# Shaping a minibinder against rifampin ADP-ribosyl transferase

The binder covers a mixed surface of rifampin ADP-ribosyl transferase: helices bearing aliphatic and aromatic side chains, bordered by charged residues and by loops that offer backbone hydrogen bonds.

Target sequence: MSEILDAGPFFHGTKAALRVGDLLTPGFPSNYRPEILMNHVYFTSRLDGAGLAAEIIPGDGPPRVYEVEPTGEFEDDPNVTDKKFPGNPTRSFRSAAPLRIVAERDDWTRLTPEALETWRRRLTEMRDENAEIIN

Starting binder, 66 residues: SMYDNFKEKSPEEQREVLEALFKGFSDLGEAFQIIYTWLMSQGLTVDEGLKIFLDFLEERMKEKRQ

Backbone model:
């Protein structure tokens, strides 16, 4: 599939309550491997991708999706671009500079409670059975 | 490419694509987010994408336990 890189709008999913004007800055621990610090902030131009991220990250609290503005240079996410599939069909990006919160979005599709419960159960099972299931 | 027309592929072909995509991820949450977002770009509904991916994970868990 040929891809066309989209210039925005951009989104970030989280369970954190943020305000317009806040900065999301790199250097936070990974959600699933907390011994790893994230040198970049990750974002997408697909609202549904940001919504999923907000729902599946660990932690209590409601999922939230924010429209964000990169404050510096950004690039296609090199972990997925032209590797797993041609181009960047997930429209995934990263930046070493902070993202500015410009709005909260509520027009994204949520998982059913059943689907979310299934995901959480699978994640717990994989923690019990060793993180090396992913390789 | 094997990634074209994913929604129209057989279940076996879909699993082969998911296996190829899944390789190389070191974080399960990242794998889920990226692959699921890609499934959505292929025209699947939220429920369809979730079911396909979670079924794939369950099968991989059974295989690795053996």
């Amino acid at each position: 599939m040929s891809e066309i890189l989209d210039a925005g709008p951009f989104f970030h999913g989280t369970k954190a309550a943020l305000r317009v004007g806040d900065l999301l800055t790199p250097g936070f621990p990974s959600n699933y491997r907390p011994e790893i610090l994230m040198n970049h902030v990750y974002f997408t131009s697909r609202l549904d991708g940001a919504g999923l991220a907000a729902e599946i990250i660990p932690g209590d609290g409601p999922p939230r999706v924010y429209e964000v503005e990169p404050t510096g240079e950004f690039e296609d996410d090199p972990n997925v671009t032209d590797k797993k599939f041609p181009g960047n069909p997930t429209r995934s990006f990263r930046s070493a500079a902070p993202l500015r919160i410009v709005a909260e979005r509520d027009d994204w599709t949520r998982l059913t409670p059943e689907a979310l419960e299934t995901w959480r159960r699978r994640l717990t099972e994989m923690r019990d059975e060793n993180a090396e299931i992913i390789n | 490419s094997m990634y074209d027309n994913f929604k129209e592929k057989s279940p076996e072909e879909q699993r082969e694509v998911l296996e190829a995509l899944f390789k190389g991820f070191s974080d399960l949450g990242e794998a889920f987010q990226i692959i699921y977002t890609w499934l959505m770009s292929q025209g699947l509904t939220v429920d369809e994408g979730l079911k396909i991916f979670l079924d794939f994970l369950e099968e991989r868990m059974k295989e690795k336990r053996q």

Structures and outcomes are both computed, with each effect judged from a predicted interface and nothing measured in a laboratory. Substitutions always refer to the binder, and each variant is built from and compared with the best design so far.

## 1. G24L and Q33E

Gly24 grazes target Lys84 and Asn135, while Gln33 rests against target Ala53. The modelled interface deteriorates, and the starting design stays. No reliable pose emerges, so contacts cannot tell us which substitution is responsible.

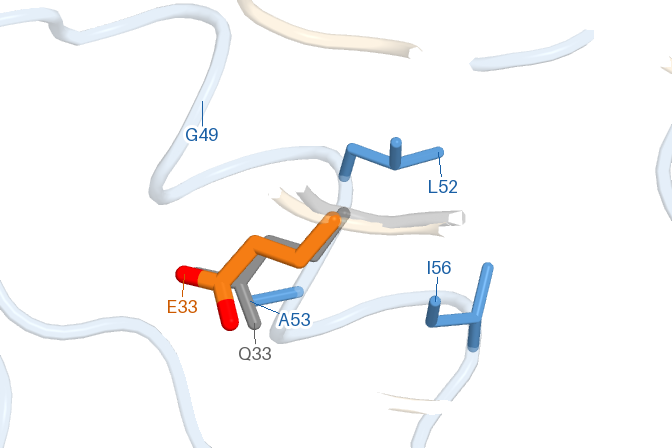
Q33E overlaid on the earlier pose, with the old side chain gray, the new one orange, and target residues including Leu52 and Ala53 blue. In every panel, a dashed line is a polar contact in that particular model; the text counts only contacts that most of the models share.

## 2. T37W

Thr37, in helix 2, contacts target Gly49 and Thr90. With tryptophan here, the modelled interface deteriorates and the variant is dropped. Its placement is uncertain; the large ring may be hard to accommodate in this sequence context.

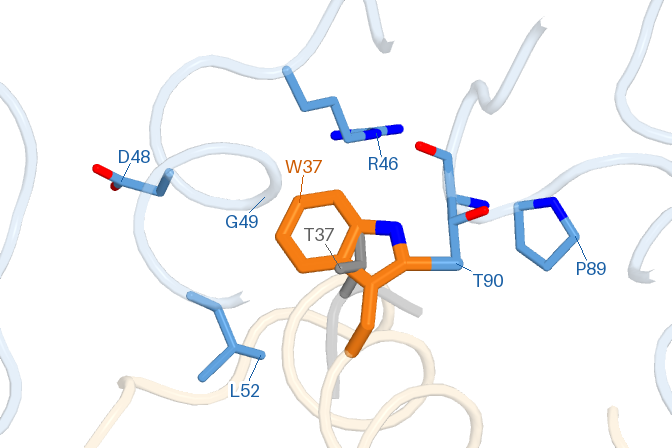
T37W beside target Gly49, Pro89 and Thr90.

## 3. W38L

Trp38 lies against target Phe85 and Pro89. The modelled interface deteriorates, so tryptophan stays. The pose is unreliable, but leucine plausibly offers this target loop less surface than an aromatic ring does.

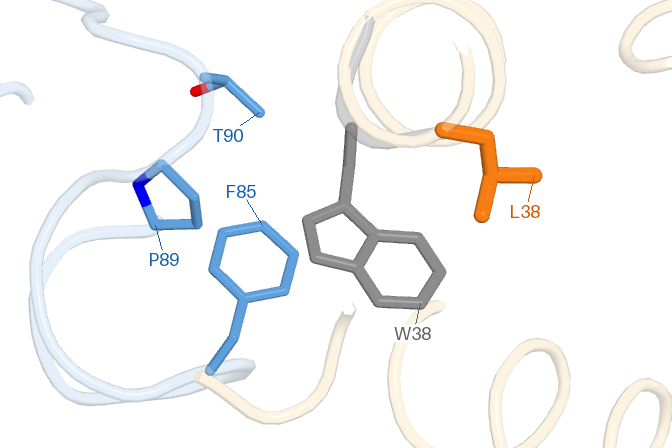
W38L overlaid on the earlier pose, near target Phe85 and Pro89.

## 4. S41Q, D47P and L54F

Ser41 brushes target Arg46 and Pro89, Asp47 grazes target Thr112, and Leu54 meets target Thr118 and Trp119. The modelled interface deteriorates, and none is kept. Without a dependable pose, the cause remains open.

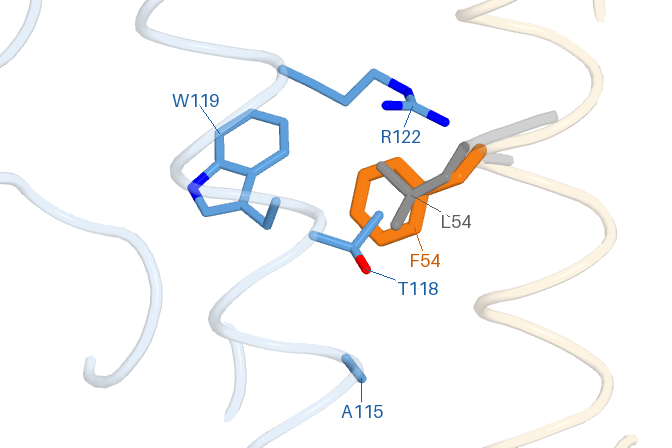
L54F overlaid on the earlier pose, near target Thr118 and Trp119.

## 5. K23Q, Y36F and L54W

The Lys23 backbone hydrogen-bonds to target Lys84. Tyr36 contacts target Leu52 and Leu111, and Leu54 meets target Thr118 and Trp119. The modelled interface holds about steady, leaving the starting design in place.

Trp54 reaches target Trp119, Arg122 and Met126, but Gln23 loses the hydrogen bond and Phe36 retains only target Leu52. Gains and losses may cancel.

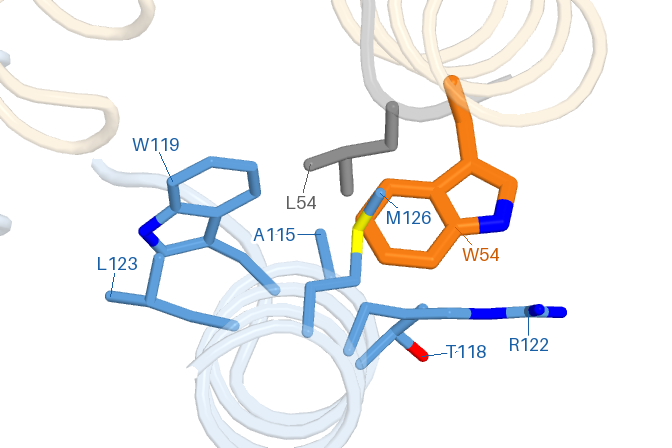
L54W beside target Trp119, Arg122 and Met126.

## 6. Y3F, F22Y and M61K

Tyr3 touches target Lys84 and Phe85, hydrogen-bonding to the lysine's backbone. Phe22 meets target Ile134, and Met61 meets target Met126 and Ile133. Little changes in the modelled interface, and the variant is set aside. Its pose is too uncertain to explain why.

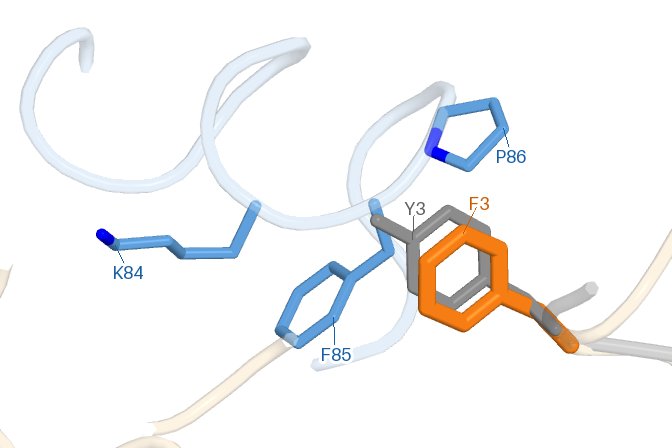
Y3F near target Lys84, Phe85 and Pro86.

## 7. T37W, D47N and L50A

Thr37 contacts target Gly49 and Thr90. In helix 3, Asp47 grazes target Thr112 and Leu50 rests on target Ala115. The modelled interface improves, making this the best design so far.

Trp37 spreads across target Arg46, Phe85, Pro89 and Thr90. Asn47 hydrogen-bonds to the backbone of target Arg110 and Thr112, while Ala50 only skims target Leu111. Since T37W alone is unfavorable, the new bonds or the smaller residue at 50 may let the binder settle where the ring fits.

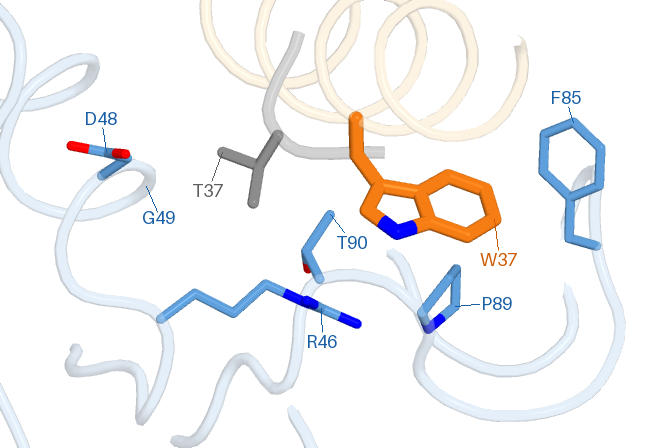
T37W among target Arg46, Phe85, Pro89 and Thr90.

## 8. Y36M, W38F and R65K

Tyr36 touches target Leu52, Trp38 touches target Phe85, and Arg65 now forms a salt bridge with target Glu125. The modelled interface improves greatly, and all three substitutions carry forward.

Met36 and Phe38 keep the same partners, while Lys65 scarcely reaches target Glu129. Elsewhere, binder Tyr3 gains contact with target Phe85 and Pro86. Less bulk at 36 may help helix 2 settle, though no substitution is isolated here.

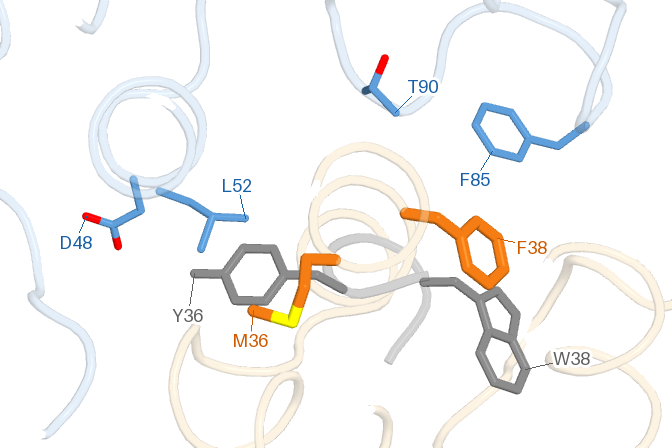
Y36M and W38F near target Leu52 and Phe85.

## 9. L28R, Q33E and E58L

Leu28 nestles against target Trp119, Leu123 and Met126. Gln33 hydrogen-bonds to target Tyr32 and touches target Ala53 and Ile56. Glu58 forms a salt bridge with target Arg122. The modelled interface deteriorates sharply, so variant 8 stays.

Arg28 loses target Trp119, Glu33 makes only glancing contacts, and Leu58 cannot form the bridge. Adding charge at largely nonpolar sites while removing a complementary charge is the likely cost.

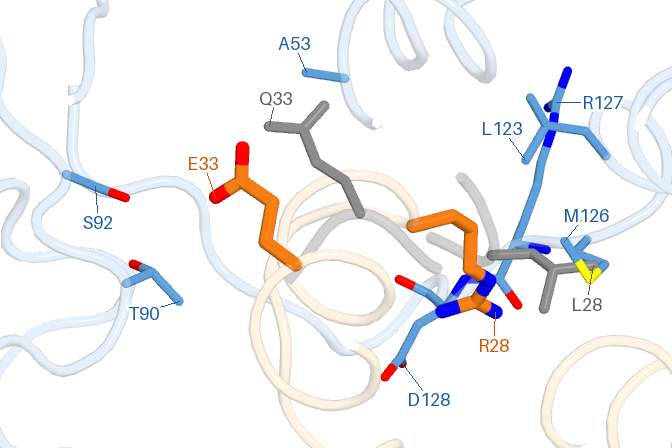
L28R and Q33E near target Ala53, Leu123 and Met126.

## 10. F38L, S41L and A50I

Phe38 contacts target Phe85, Ser41 contacts target Pro89, and Ala50 skims target Leu111 and Ala115. A large deterioration of the modelled interface follows, and the variant is discarded. There is no trustworthy pose. Losing the ring at 38 echoes variant 3, but added bulk at 41 or 50 could also matter.

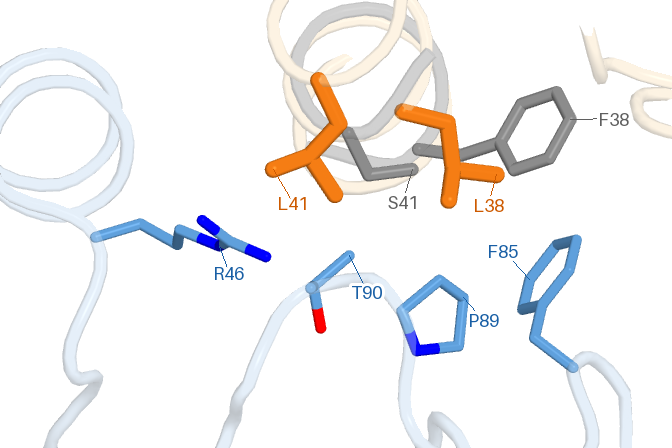
F38L and S41L near target Phe85 and Pro89.

## 11. K65R

Lys65, near the binder's C-terminus, just reaches target Glu129. The modelled interface is essentially unchanged, and lysine stays. Arg65 forms a salt bridge with that glutamate, but exposure to water may leave such a pair worth little.

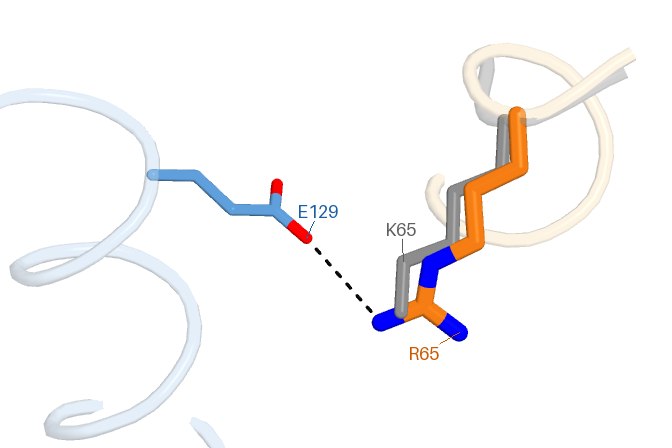
K65R beside target Glu129.

## 12. F25Y, D27L and F32Y

In the binder's loop, Phe25 contacts target Lys84 and Asp27 contacts target Tyr32. Binder Phe32 meets target Ile56 and Trp119. The modelled interface deteriorates markedly, and variant 8 remains the best design so far.

Both loop contacts fade, and the binder's new Tyr32 trades target Ile56 for Leu123. The added hydroxyls may disturb sites suited to plain phenyl rings, although D27L could contribute.

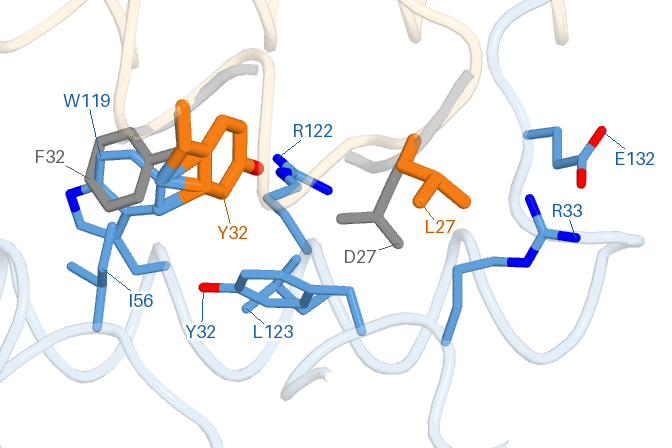
F32Y and D27L near target Tyr32, Ile56 and Trp119.

## 13. F38W

Phe38 rests against target Phe85. With tryptophan restored, the modelled interface improves, giving a new best design so far.

The partner is unchanged, so the broader ring may simply cover it better. This suggests that variant 8 gains despite W38F. With position 65 making little difference, Y36M is the likeliest source of that gain.

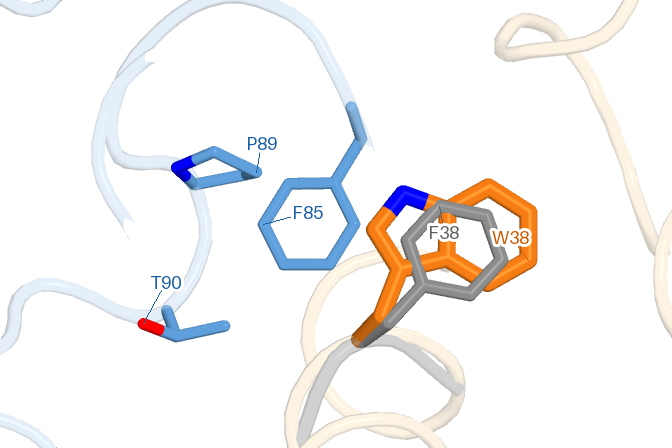
F38W beside target Phe85, Pro89 and Thr90.

## 14. L21A, D27N and G29E

Leu21 contacts target Lys84. Asp27 now only brushes target Tyr32 and Ile134, and Gly29 skims target Ile56, Trp119 and Leu123. The modelled interface deteriorates, so variant 13 stays.

Ala21 gains a backbone hydrogen bond to target Lys84, and Glu29 forms a salt bridge with target Arg127. However, binder Tyr3 and Met40 lose contacts. Fitting glutamate against target Trp119 and Leu123 may shift the binder unfavorably.

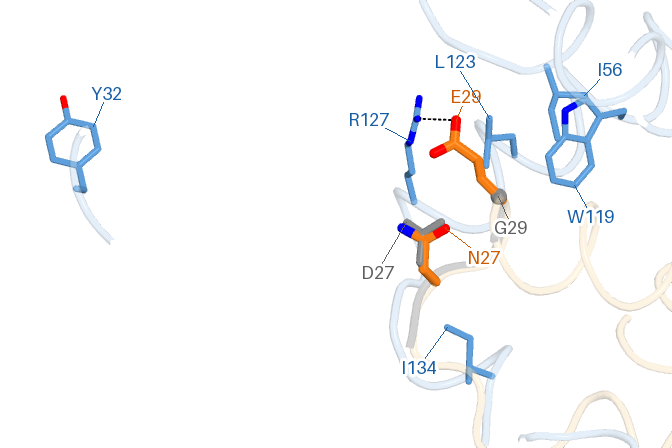
G29E and D27N near target Trp119, Leu123, Arg127 and Ile134.

## 15. K65R

Lys65 still grazes target Glu129, now in a binder carrying Trp38. The modelled interface stays much the same, and the substitution is not kept. Arg65 again makes the salt bridge, suggesting that this pair contributes little.

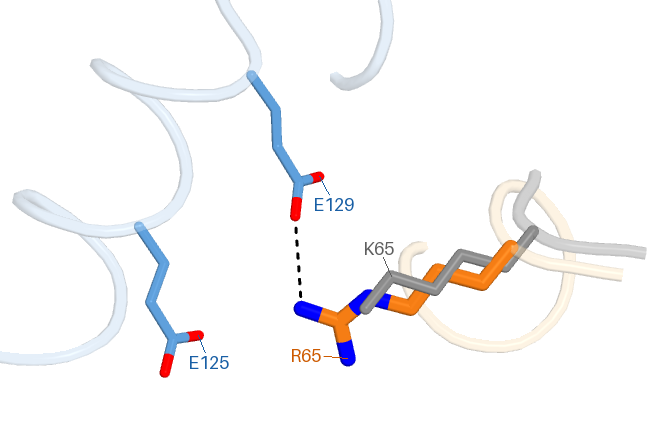
K65R near target Glu125 and Glu129.

## 16. D27I and M36V

Asp27 lightly touches target Tyr32 and Ile134, while Met36 contacts target Leu52. The modelled interface improves, and both substitutions are kept.

Ile27 and binder Glu30 now lie against target Tyr32. Val36 retains target Leu52, and neighboring binder Trp37 gains target Thr44 and Ser92. Isoleucine may suit the aromatic ring, and compact valine may make room for tryptophan, but their contributions cannot be separated.

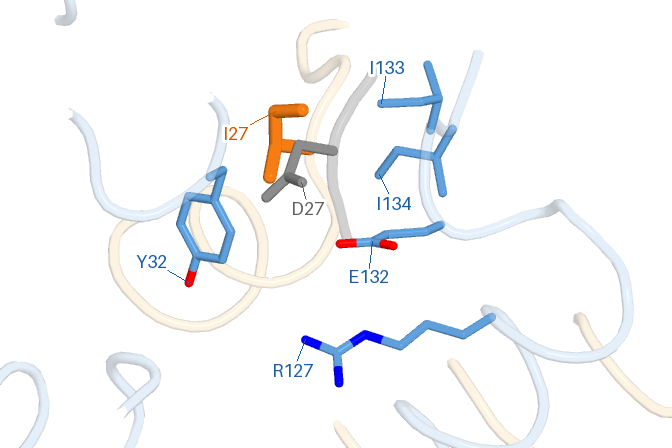
D27I beside target Tyr32 and Ile134.

## What this target wants from a binder

Variant 16 is the best overall, with a confidently predicted interface that ranks far above the start. It carries D27I, Y36V, T37W, D47N, L50A and R65K.

Final sequence: SMYDNFKEKSPEEQREVLEALFKGFSILGEAFQIIVWWLMSQGLTVNEGAKIFLDFLEERMKEKKQ

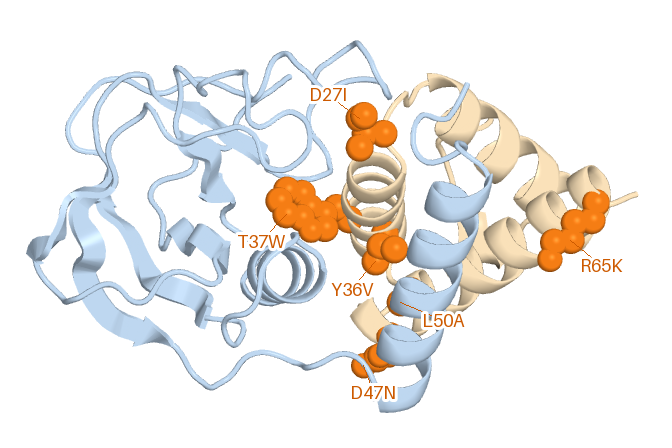
The final complex, with the target pale blue, the binder pale orange and side chains that differ from the start as orange spheres.

The predictions favor a largely nonpolar face on binder helix 2. Leu28 and Phe32 cover the patch around target Trp119, and a modest aliphatic residue at 36 meets target Leu52. Against target Phe85, position 38 prefers tryptophan to phenylalanine or leucine. Trp37 fits near target Gly49 and Thr90, but is favored only in designs that also carry Asn47, which bonds to the target backbone, and the small Ala50.

Around this core, the favored design places Ile27 on target Tyr32, Phe25 on target Lys84 and Leu54 on target Trp119, and pairs Glu58 with target Arg122.

The predictions argue against leucine at 38. With less certainty, because these substitutions come in groups, they also discourage charges at 28, 29 and 33, tyrosine at 25 and 32, and larger side chains at 41. A salt bridge from position 65 brings no clear predicted benefit.